A phenylalanine sits on a helix of L-lysine-8-amino-7-oxononanoate aminotransferase from Pseudomonadota, beside a histidine and a stretch of largely hydrophobic loop. This surface is the target for a nanobody of 126 residues. All structures and outcomes here are computed, so each change in binding is a prediction rather than a measurement.

Target sequence: MISKPQADGAIFTHGFTYSGHPVSCAAGLKNIEIMERENLCEHVEDVGDYFERRLHELEELEIVGDVRGRKFMMCLENVADKTTKELIAPEAKVGNRIADECQQRGLIVRPLAHMNILSPTLILNRDHVDFVVATLRESIEATTASLKADGYLPR

Starting nanobody: QVQLQESGGGLVQAGGSLRLSCAASGNIILFEETGWYRQAPGKERELVASIRMNGRTNYADSVKGRFTISRDNAKNTVYLQMNSLKPEDTAVYYCAATVLQLVPDDDLDDDEYLYWGQGTQVTVSS

Folding the sequences together gives this model.
Amino acid sequence: MISKPQADGAIFTHGFTYSGHPVSCAAGLKNIEIMERENLCEHVEDVGDYFERRLHELEELEIVGDVRGRKFMMCLENVADKTTKELIAPEAKVGNRIADECQQRGLIVRPLAHMNILSPTLILNRDHVDFVVATLRESIEATTASLKADGYLPR
Amino acid sequence: QVQLQESGGGLVQAGGSLRLSCAASGNIILFEETGWYRQAPGKERELVASIRMNGRTNYADSVKGRFTISRDNAKNTVYLQMNSLKPEDTAVYYCAATVLQLVPDDDLDDDEYLYWGQGTQVTVSS
Repeated sequence: MISKPQADGAIFTHGFTYSGHPVSCAAGLKNIEIMERENLCEHVEDVGDYFERRLHELEELEIVGDVRGRKFMMCLENVADKTTKELIAPEAKVGNRIADECQQRGLIVRPLAHMNILSPTLILNRDHVDFVVATLRESIEATTASLKADGYLPR
Repeated sequence: QVQLQESGGGLVQAGGSLRLSCAASGNIILFEETGWYRQAPGKERELVASIRMNGRTNYADSVKGRFTISRDNAKNTVYLQMNSLKPEDTAVYYCAATVLQLVPDDDLDDDEYLYWGQGTQVTVSS
């Protein structure tokens, strides 16, 4: 039997080996596919909520003016003043500074102007989220220090 | 800074076995993909085997059934078990890794590894 492992990204390939029960196996495989699809949805709901919550912790950091998005489609908005939302000078390239600090710590983050895009793989688990949040925190703290040293933020 | 260190290379007779290890620096670093590459004298570097964060593996046709890549997350180490070695497996073997990326899949560059080890020599005598 040709199982549906050829469906890349859309259908989860199961580790279920051929059992020798053709008719019962066909019914069981369809139920397994439905359960696997539902398990991915539950995973995205659960870990995506966790990711979202942990990222909002970064709002305590001096330059993080907003954390936006939902589940695994998140964004950091970096500002000079959290009350007025005054932007950091564009030539400071805050988004790129954060991305560079992350890369040094083993994390690739996309800069977009003064923001950072956070769109990880859907198979991220809670331990991966903890690594991401800790790494972002350290990177943003290092960036904040470098912005102050370069005169883009008050001391 | 992330650093990779290979070990386990050496001289072995044809038909023998070796196990290569690739250990990452002391801090636990989440690698999205770790791979073993090899380069024989006068040849281009080629992928031998790779393992993704989700456990999926890939092998060059020339080593399928003889080589096995595996990972021990607790030790932050990736292994290459090389069985039934042949003289043509003689090369410098490099460990390489890419790190976790928070970018859409469309923007991923699977051909670019950010970290490389210094290499370990494997010599298979006939």

Residues are numbered sequentially along each chain, not by an antibody scheme. At the start, the nanobody's CDR3 runs along the target's Gly106 to Arg110, while CDR1 meets the target's His128 and Phe131, and CDR2 its Ile123 and His128. Mutations always refer to the nanobody, and each round is built on the running best.

## Round 1: L102E

With L102E in CDR3, the nanobody is expected to be a far weaker binder. Its Leu102 nestles among the target's Leu107, Val109, Leu118, Pro120 and Val132, and forms backbone hydrogen bonds with the target's Ile108 and Ser119. The glutamate variant cannot be placed reliably, probably because burying a charge in such a nonpolar pocket is costly. Leucine stays.

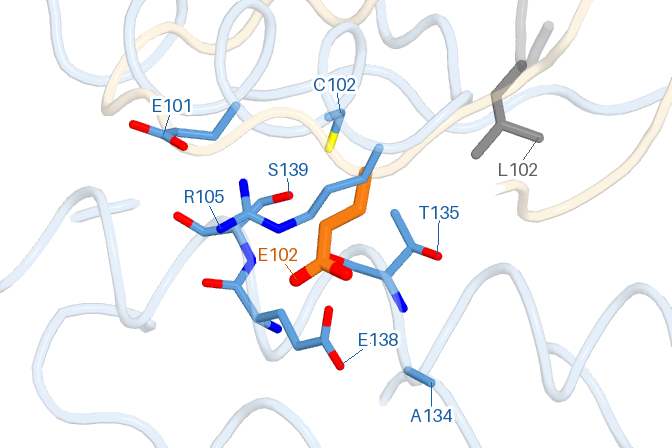
L102E laid onto the earlier pose near target Glu101, Arg105 and Glu138, with the old side chain gray, the new one orange and target residues blue. Only one of the repeated predictions is pictured each time, with dashes for its possible hydrogen bonds; the text goes by what most predictions agree on, which may be fewer bonds.

## Round 2: M53Y, L102M and Y115N

Combining M53Y in CDR2 with L102M and Y115N in CDR3 gives a design far inferior by the score, with no trustworthy pose. Before mutation, the nanobody's Met53 rests against the target's Ile123 and His128, Leu102 fills its pocket, and Tyr115 grazes the target's Gln103. Methionine may fit the pocket less well than branched leucine, but the three effects cannot be separated. None is kept.

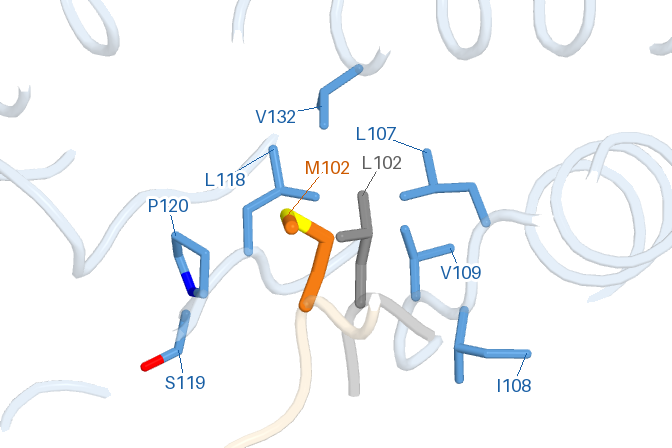
L102M among target Leu107, Val109, Leu118, Pro120 and Val132.

## Round 3: L100S

The CDR3 mutation L100S is expected to make a much weaker binder. The nanobody's Leu100 lies against the target's Leu107 and Leu124, with a backbone hydrogen bond to the target's Ile108. With serine, no dependable complex emerges. Serine could make the same backbone bond, so the likely loss is the hydrophobic side chain. The starting design remains the running best.

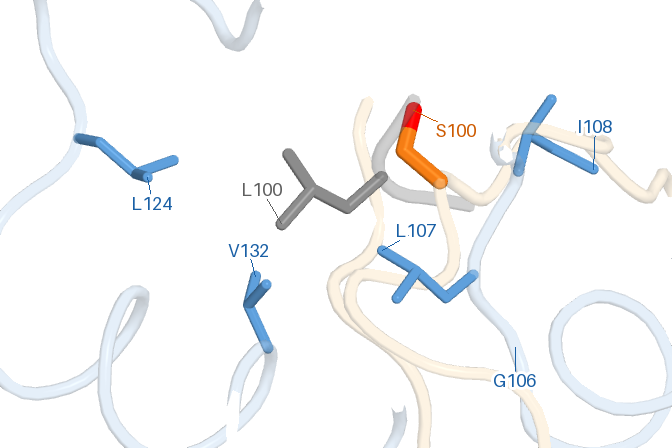
L100S laid onto the earlier pose, with target Leu107, Ile108 and Leu124.

## Round 4: L30H

L30H, in CDR1, yields what is expected to be a stronger binder. Like leucine, the histidine contacts the target's His128 and Phe131, but its flat ring may suit these aromatic neighbors better. The pose also shifts, bringing the nanobody's Val103 against the target's Arg110, so the benefit need not be local. This design becomes the running best.

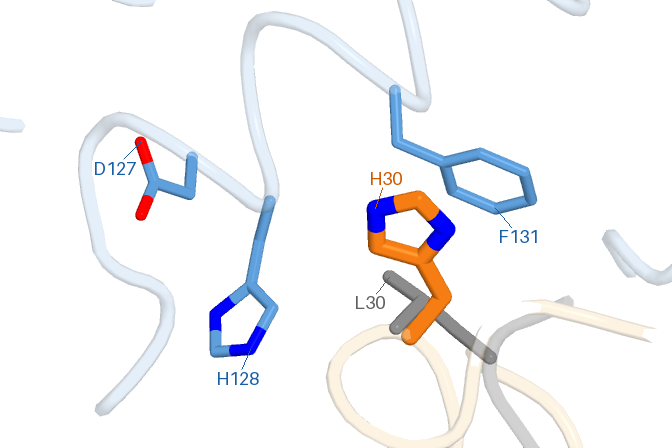
L30H beside target Asp127, His128 and Phe131.

## Round 5: H30S, R52S and D107R

Together, H30S, R52S and D107R leave the score about level. The nanobody's Ser30 keeps contact with the target's His128 but loses Phe131, and position 52 in CDR2 has no steady partner either way. In CDR3, replacing Asp107 with arginine removes a salt bridge to the target's Arg110.

As the pose moves, the nanobody's Ile29 reaches the target's His128, perhaps compensating. Neither the ring at position 30 nor the salt bridge appears indispensable. The running best is unchanged.

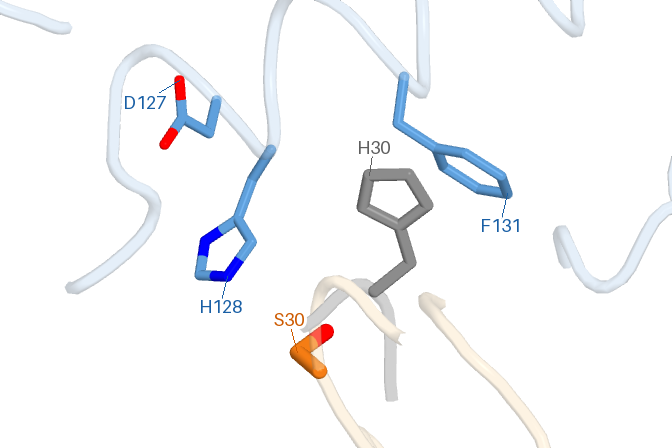
H30S with target Asp127, His128 and Phe131.

## Round 6: V103F

By the score, V103F in CDR3 is inferior. Valine touches the target's Arg110; phenylalanine keeps that contact, adds the target's Ile108 and makes a backbone hydrogen bond to its Ser119. These added contacts do not explain the decline, although a bulky ring might strain the loop next to Leu102. Valine is retained.

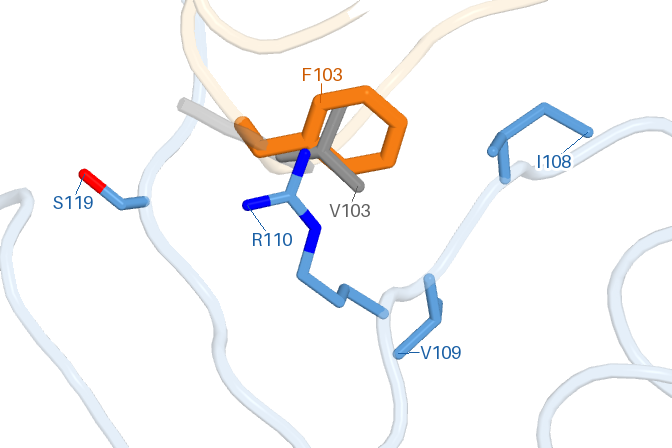
V103F near target Ile108, Val109, Arg110 and Ser119.

## Round 7: D105S and Y115A

The CDR3 pair D105S and Y115A is expected to give a weaker binder. Position 105 has no lasting contact before or after, and alanine gives up only Tyr115's glancing touch on the target's Gln103. So small a loss hardly accounts for the result, though the shifted pose suggests an effect on loop shape. Both mutations are dropped.

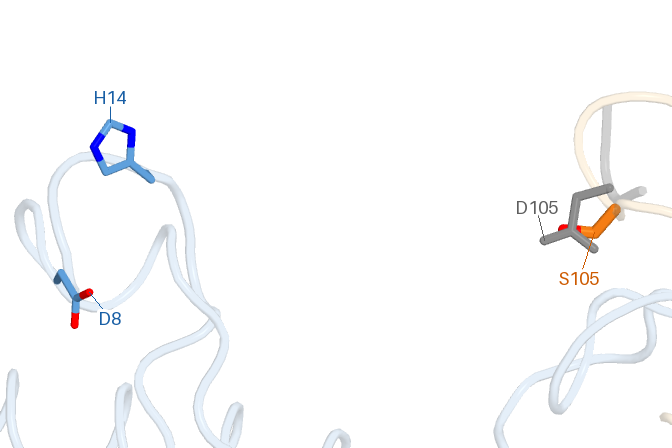
D105S with target Asp8 and His14.

## Round 8: S50W, R52N and Y113I

A design carrying S50W and R52N in CDR2 and Y113I in CDR3 is far inferior by the score, and its placement is uncertain. The nanobody's Ser50 and Arg52 have no steady target partners, whereas Tyr113 leans on the target's Ile108. Losing that ring could matter, as could crowding the nanobody with tryptophan, but no mutation can be singled out. All are discarded.

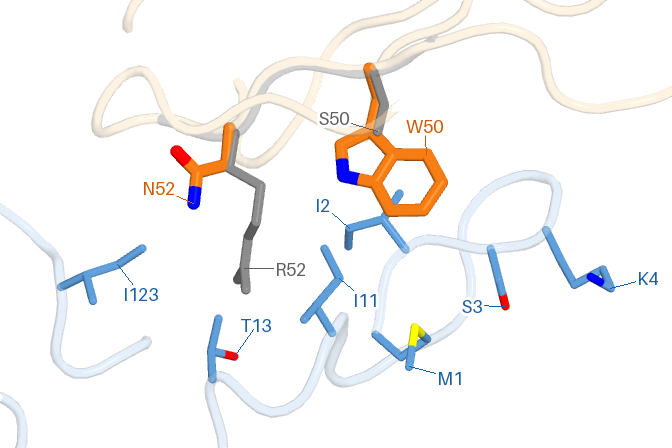
S50W and R52N laid onto the earlier pose, with target Met1 to Lys4, Ile11, Thr13 and Ile123.

## Round 9: V99M, Q101R and D106E

With V99M, Q101R and D106E in CDR3, the nanobody is expected to be a stronger binder. Methionine preserves valine's contacts with the target's Gly106 and Ile108 and extends to its Gln103. Arginine, like glutamine before it, lies against the target's Ile108, presumably through its nonpolar stem. Position 106 of the nanobody still has no steady partner.

Methionine's longer reach is a plausible contributor, but the pose shifts and the gain belongs to the set. All three enter the running best.

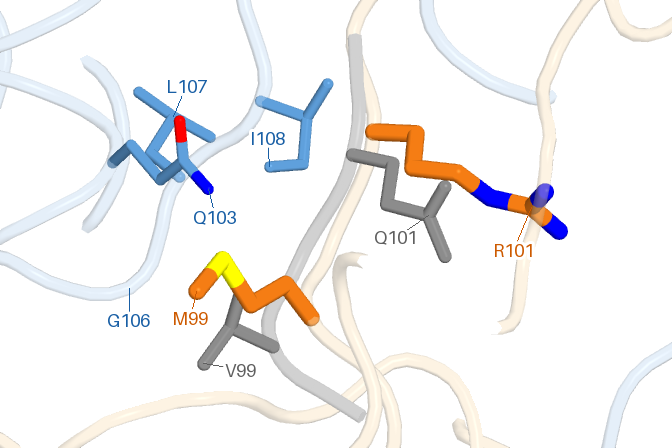
V99M and Q101R along target Gln103, Gly106, Leu107 and Ile108.

## Round 10: V103K, L108F and Y113F

V103K, L108F and Y113F, all in CDR3, produce a design inferior by the score. Lysine trades valine's contact with the target's Val109 for Ile108 and gains a backbone bond to Ser119, but it brings a positive charge beside the target's Arg110. The nanobody's position 108 remains without a partner. Phe113 still meets the target's Ile108, but loses tyrosine's contact with Gln103 and its hydrogen bond to Arg110.

In the altered pose, the nanobody's Ile29 gains a backbone hydrogen bond to the target's His128. Meanwhile His30 leaves that residue, and Leu102 loses its backbone bond to the target's Ser119. Any of these losses could contribute, and the round 9 design stands.

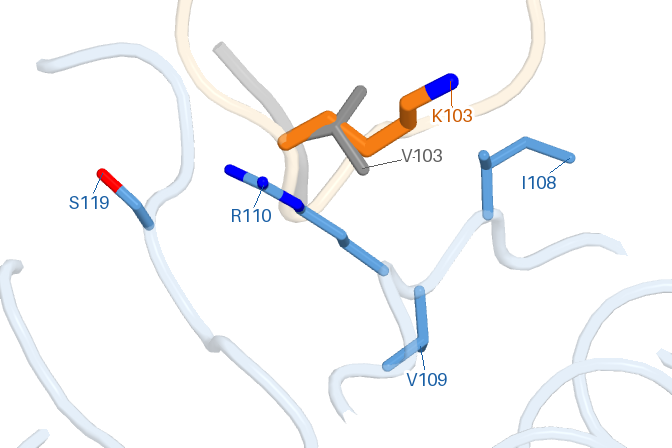
V103K near target Ile108, Val109, Arg110 and Ser119.

## Round 11: G35L

G35L in CDR1 makes little difference to the score. The pose moves, but neither glycine nor leucine holds a contact with the target, so the added hydrophobic bulk apparently has nothing to engage. It is not carried forward.

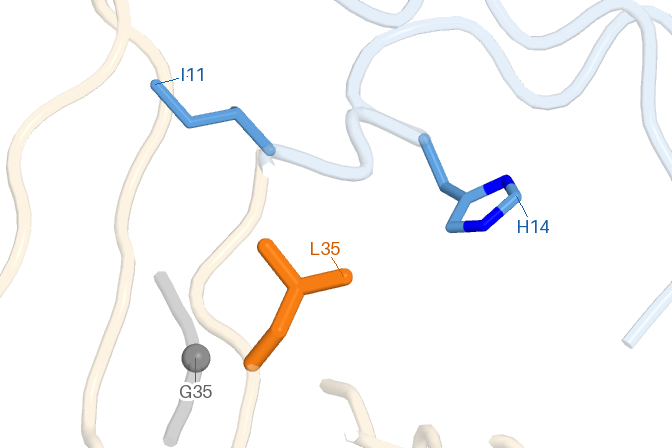
G35L with target Ile11 and His14.

## Round 12: P104F

After P104F in CDR3, predicted binding is essentially unchanged. Proline only brushes the target's Ser119, while phenylalanine settles against it in a shifted pose. A small polar partner probably offers an aromatic ring little reward. Proline stays.

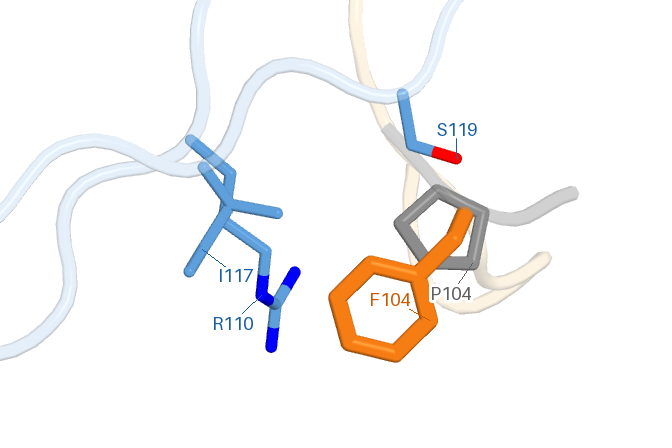
P104F beside target Arg110, Ile117 and Ser119.

## Round 13: N58D

The score is about the same with N58D in CDR2. Although the pose adjusts, neither residue engages the target steadily, which would leave the new charge with little to do. Asparagine is kept.

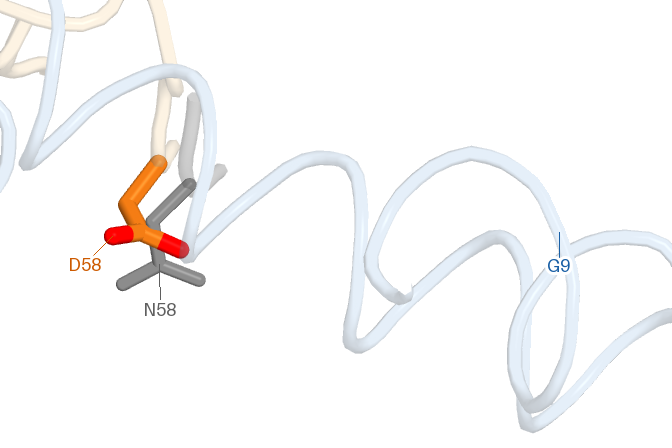
N58D with target Gly9.

## Round 14: M53I and N54D

M53I and N54D in CDR2 make a design superior by the score. In the running best, Met53 spreads across the target's Thr121, Ile123, Leu124 and His128; isoleucine touches only Ile123 and His128. Aspartate keeps asparagine's contact with the target's Ile123, and the pose shifts.

The narrower footprint does not explain the gain. A compact, less flexible side chain may settle more easily at position 53, but the aspartate could equally be responsible. Both join the running best.

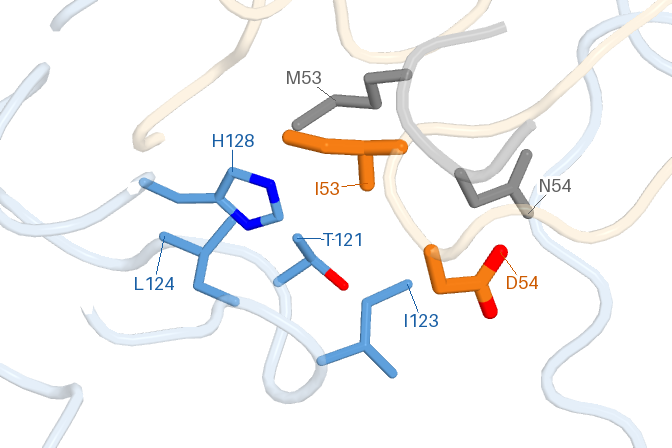
M53I and N54D against target Thr121, Ile123, Leu124 and His128.

## Round 15: E33D and R101H

Pairing E33D in CDR1 with R101H in CDR3 is expected to give a weaker binder. Position 33 has no steady contact in either form, and histidine, like arginine, touches the target's Ile108. The differences arise elsewhere as the pose changes. The nanobody's Glu32 reaches the target's Thr121, and Met99 its Leu107, but Ile29 and His30 part from the target's Phe131 and His128, respectively. Loosening CDR1 from the helix may outweigh the gains. Neither mutation is adopted.

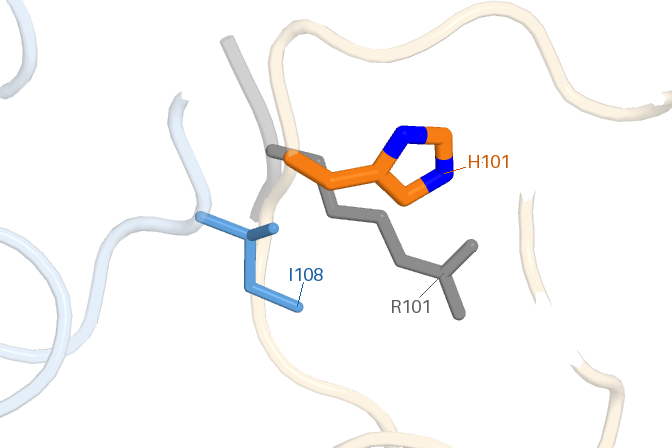
R101H beside target Ile108, with the old nanobody laid onto the new pose.

## Round 16: T34I, V103F and E112D

The combination of T34I in CDR1 with V103F and E112D in CDR3 is inferior by the score. Position 34 remains without a partner, and Asp112 loses glutamate's faint touch on the target's Gln103. Phe103 again adds the target's Ile108 and a backbone bond to Ser119 while keeping Arg110.

The pose shifts, and the nanobody's Ile29 gains a backbone bond to the target's His128. However, the contacts of Ile29 with the target's Phe131 and of His30 with its His128 disappear. Since V103F is unfavorable alone, it is a reasonable suspect here. The running best does not change.

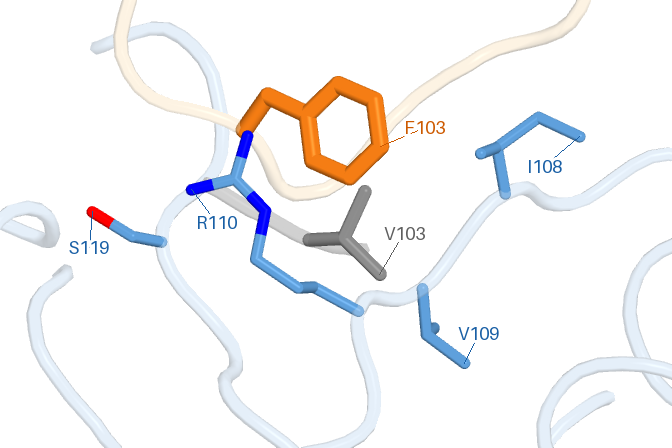
V103F near target Ile108, Val109, Arg110 and Ser119, with the old nanobody laid onto the new pose.

## The resulting design

The best design overall comes from round 14 and carries L30H, M53I, N54D, V99M, Q101R and D106E. It is expected to be a far stronger binder than the starting nanobody, although its modelled interface is only moderately confident.

Final nanobody: QVQLQESGGGLVQAGGSLRLSCAASGNIIHFEETGWYRQAPGKERELVASIRIDGRTNYADSVKGRFTISRDNAKNTVYLQMNSLKPEDTAVYYCAATMLRLVPDEDLDDDEYLYWGQGTQVTVSS

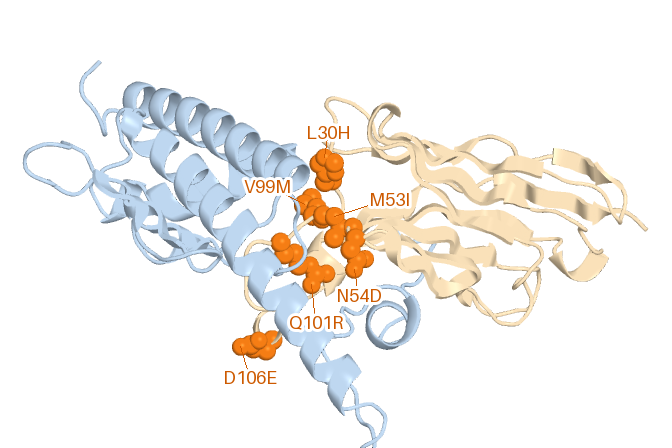
The whole final complex, with the target pale blue, the nanobody pale orange and side chains that differ from the start as orange spheres.

## What this target wants

The predictions favor a hydrophobic CDR3 core held by backbone hydrogen bonds to the target's Ile108 and Ser119. The nanobody's Leu102 fills the nonpolar pocket, while Leu100 covers the target's Leu107, Leu124 and Phe131. Around them, the preferred design sets Met99, Arg101 and Tyr113 against the target's Ile108, and a small valine at position 103 against its Arg110.

On the flank, the predictions favor histidine over leucine at nanobody position 30, with CDR1 staying close to the target's His128 and Phe131. They also favor Ile53 and Asp54, as a pair, beside the target's Ile123.

They argue against a buried charge at nanobody position 102, a small polar residue at 100 and a bulky ring at 103. Single mutations at 35, 58 and 104 offer no predicted gain, and extra contacts alone are no guarantee of a better design.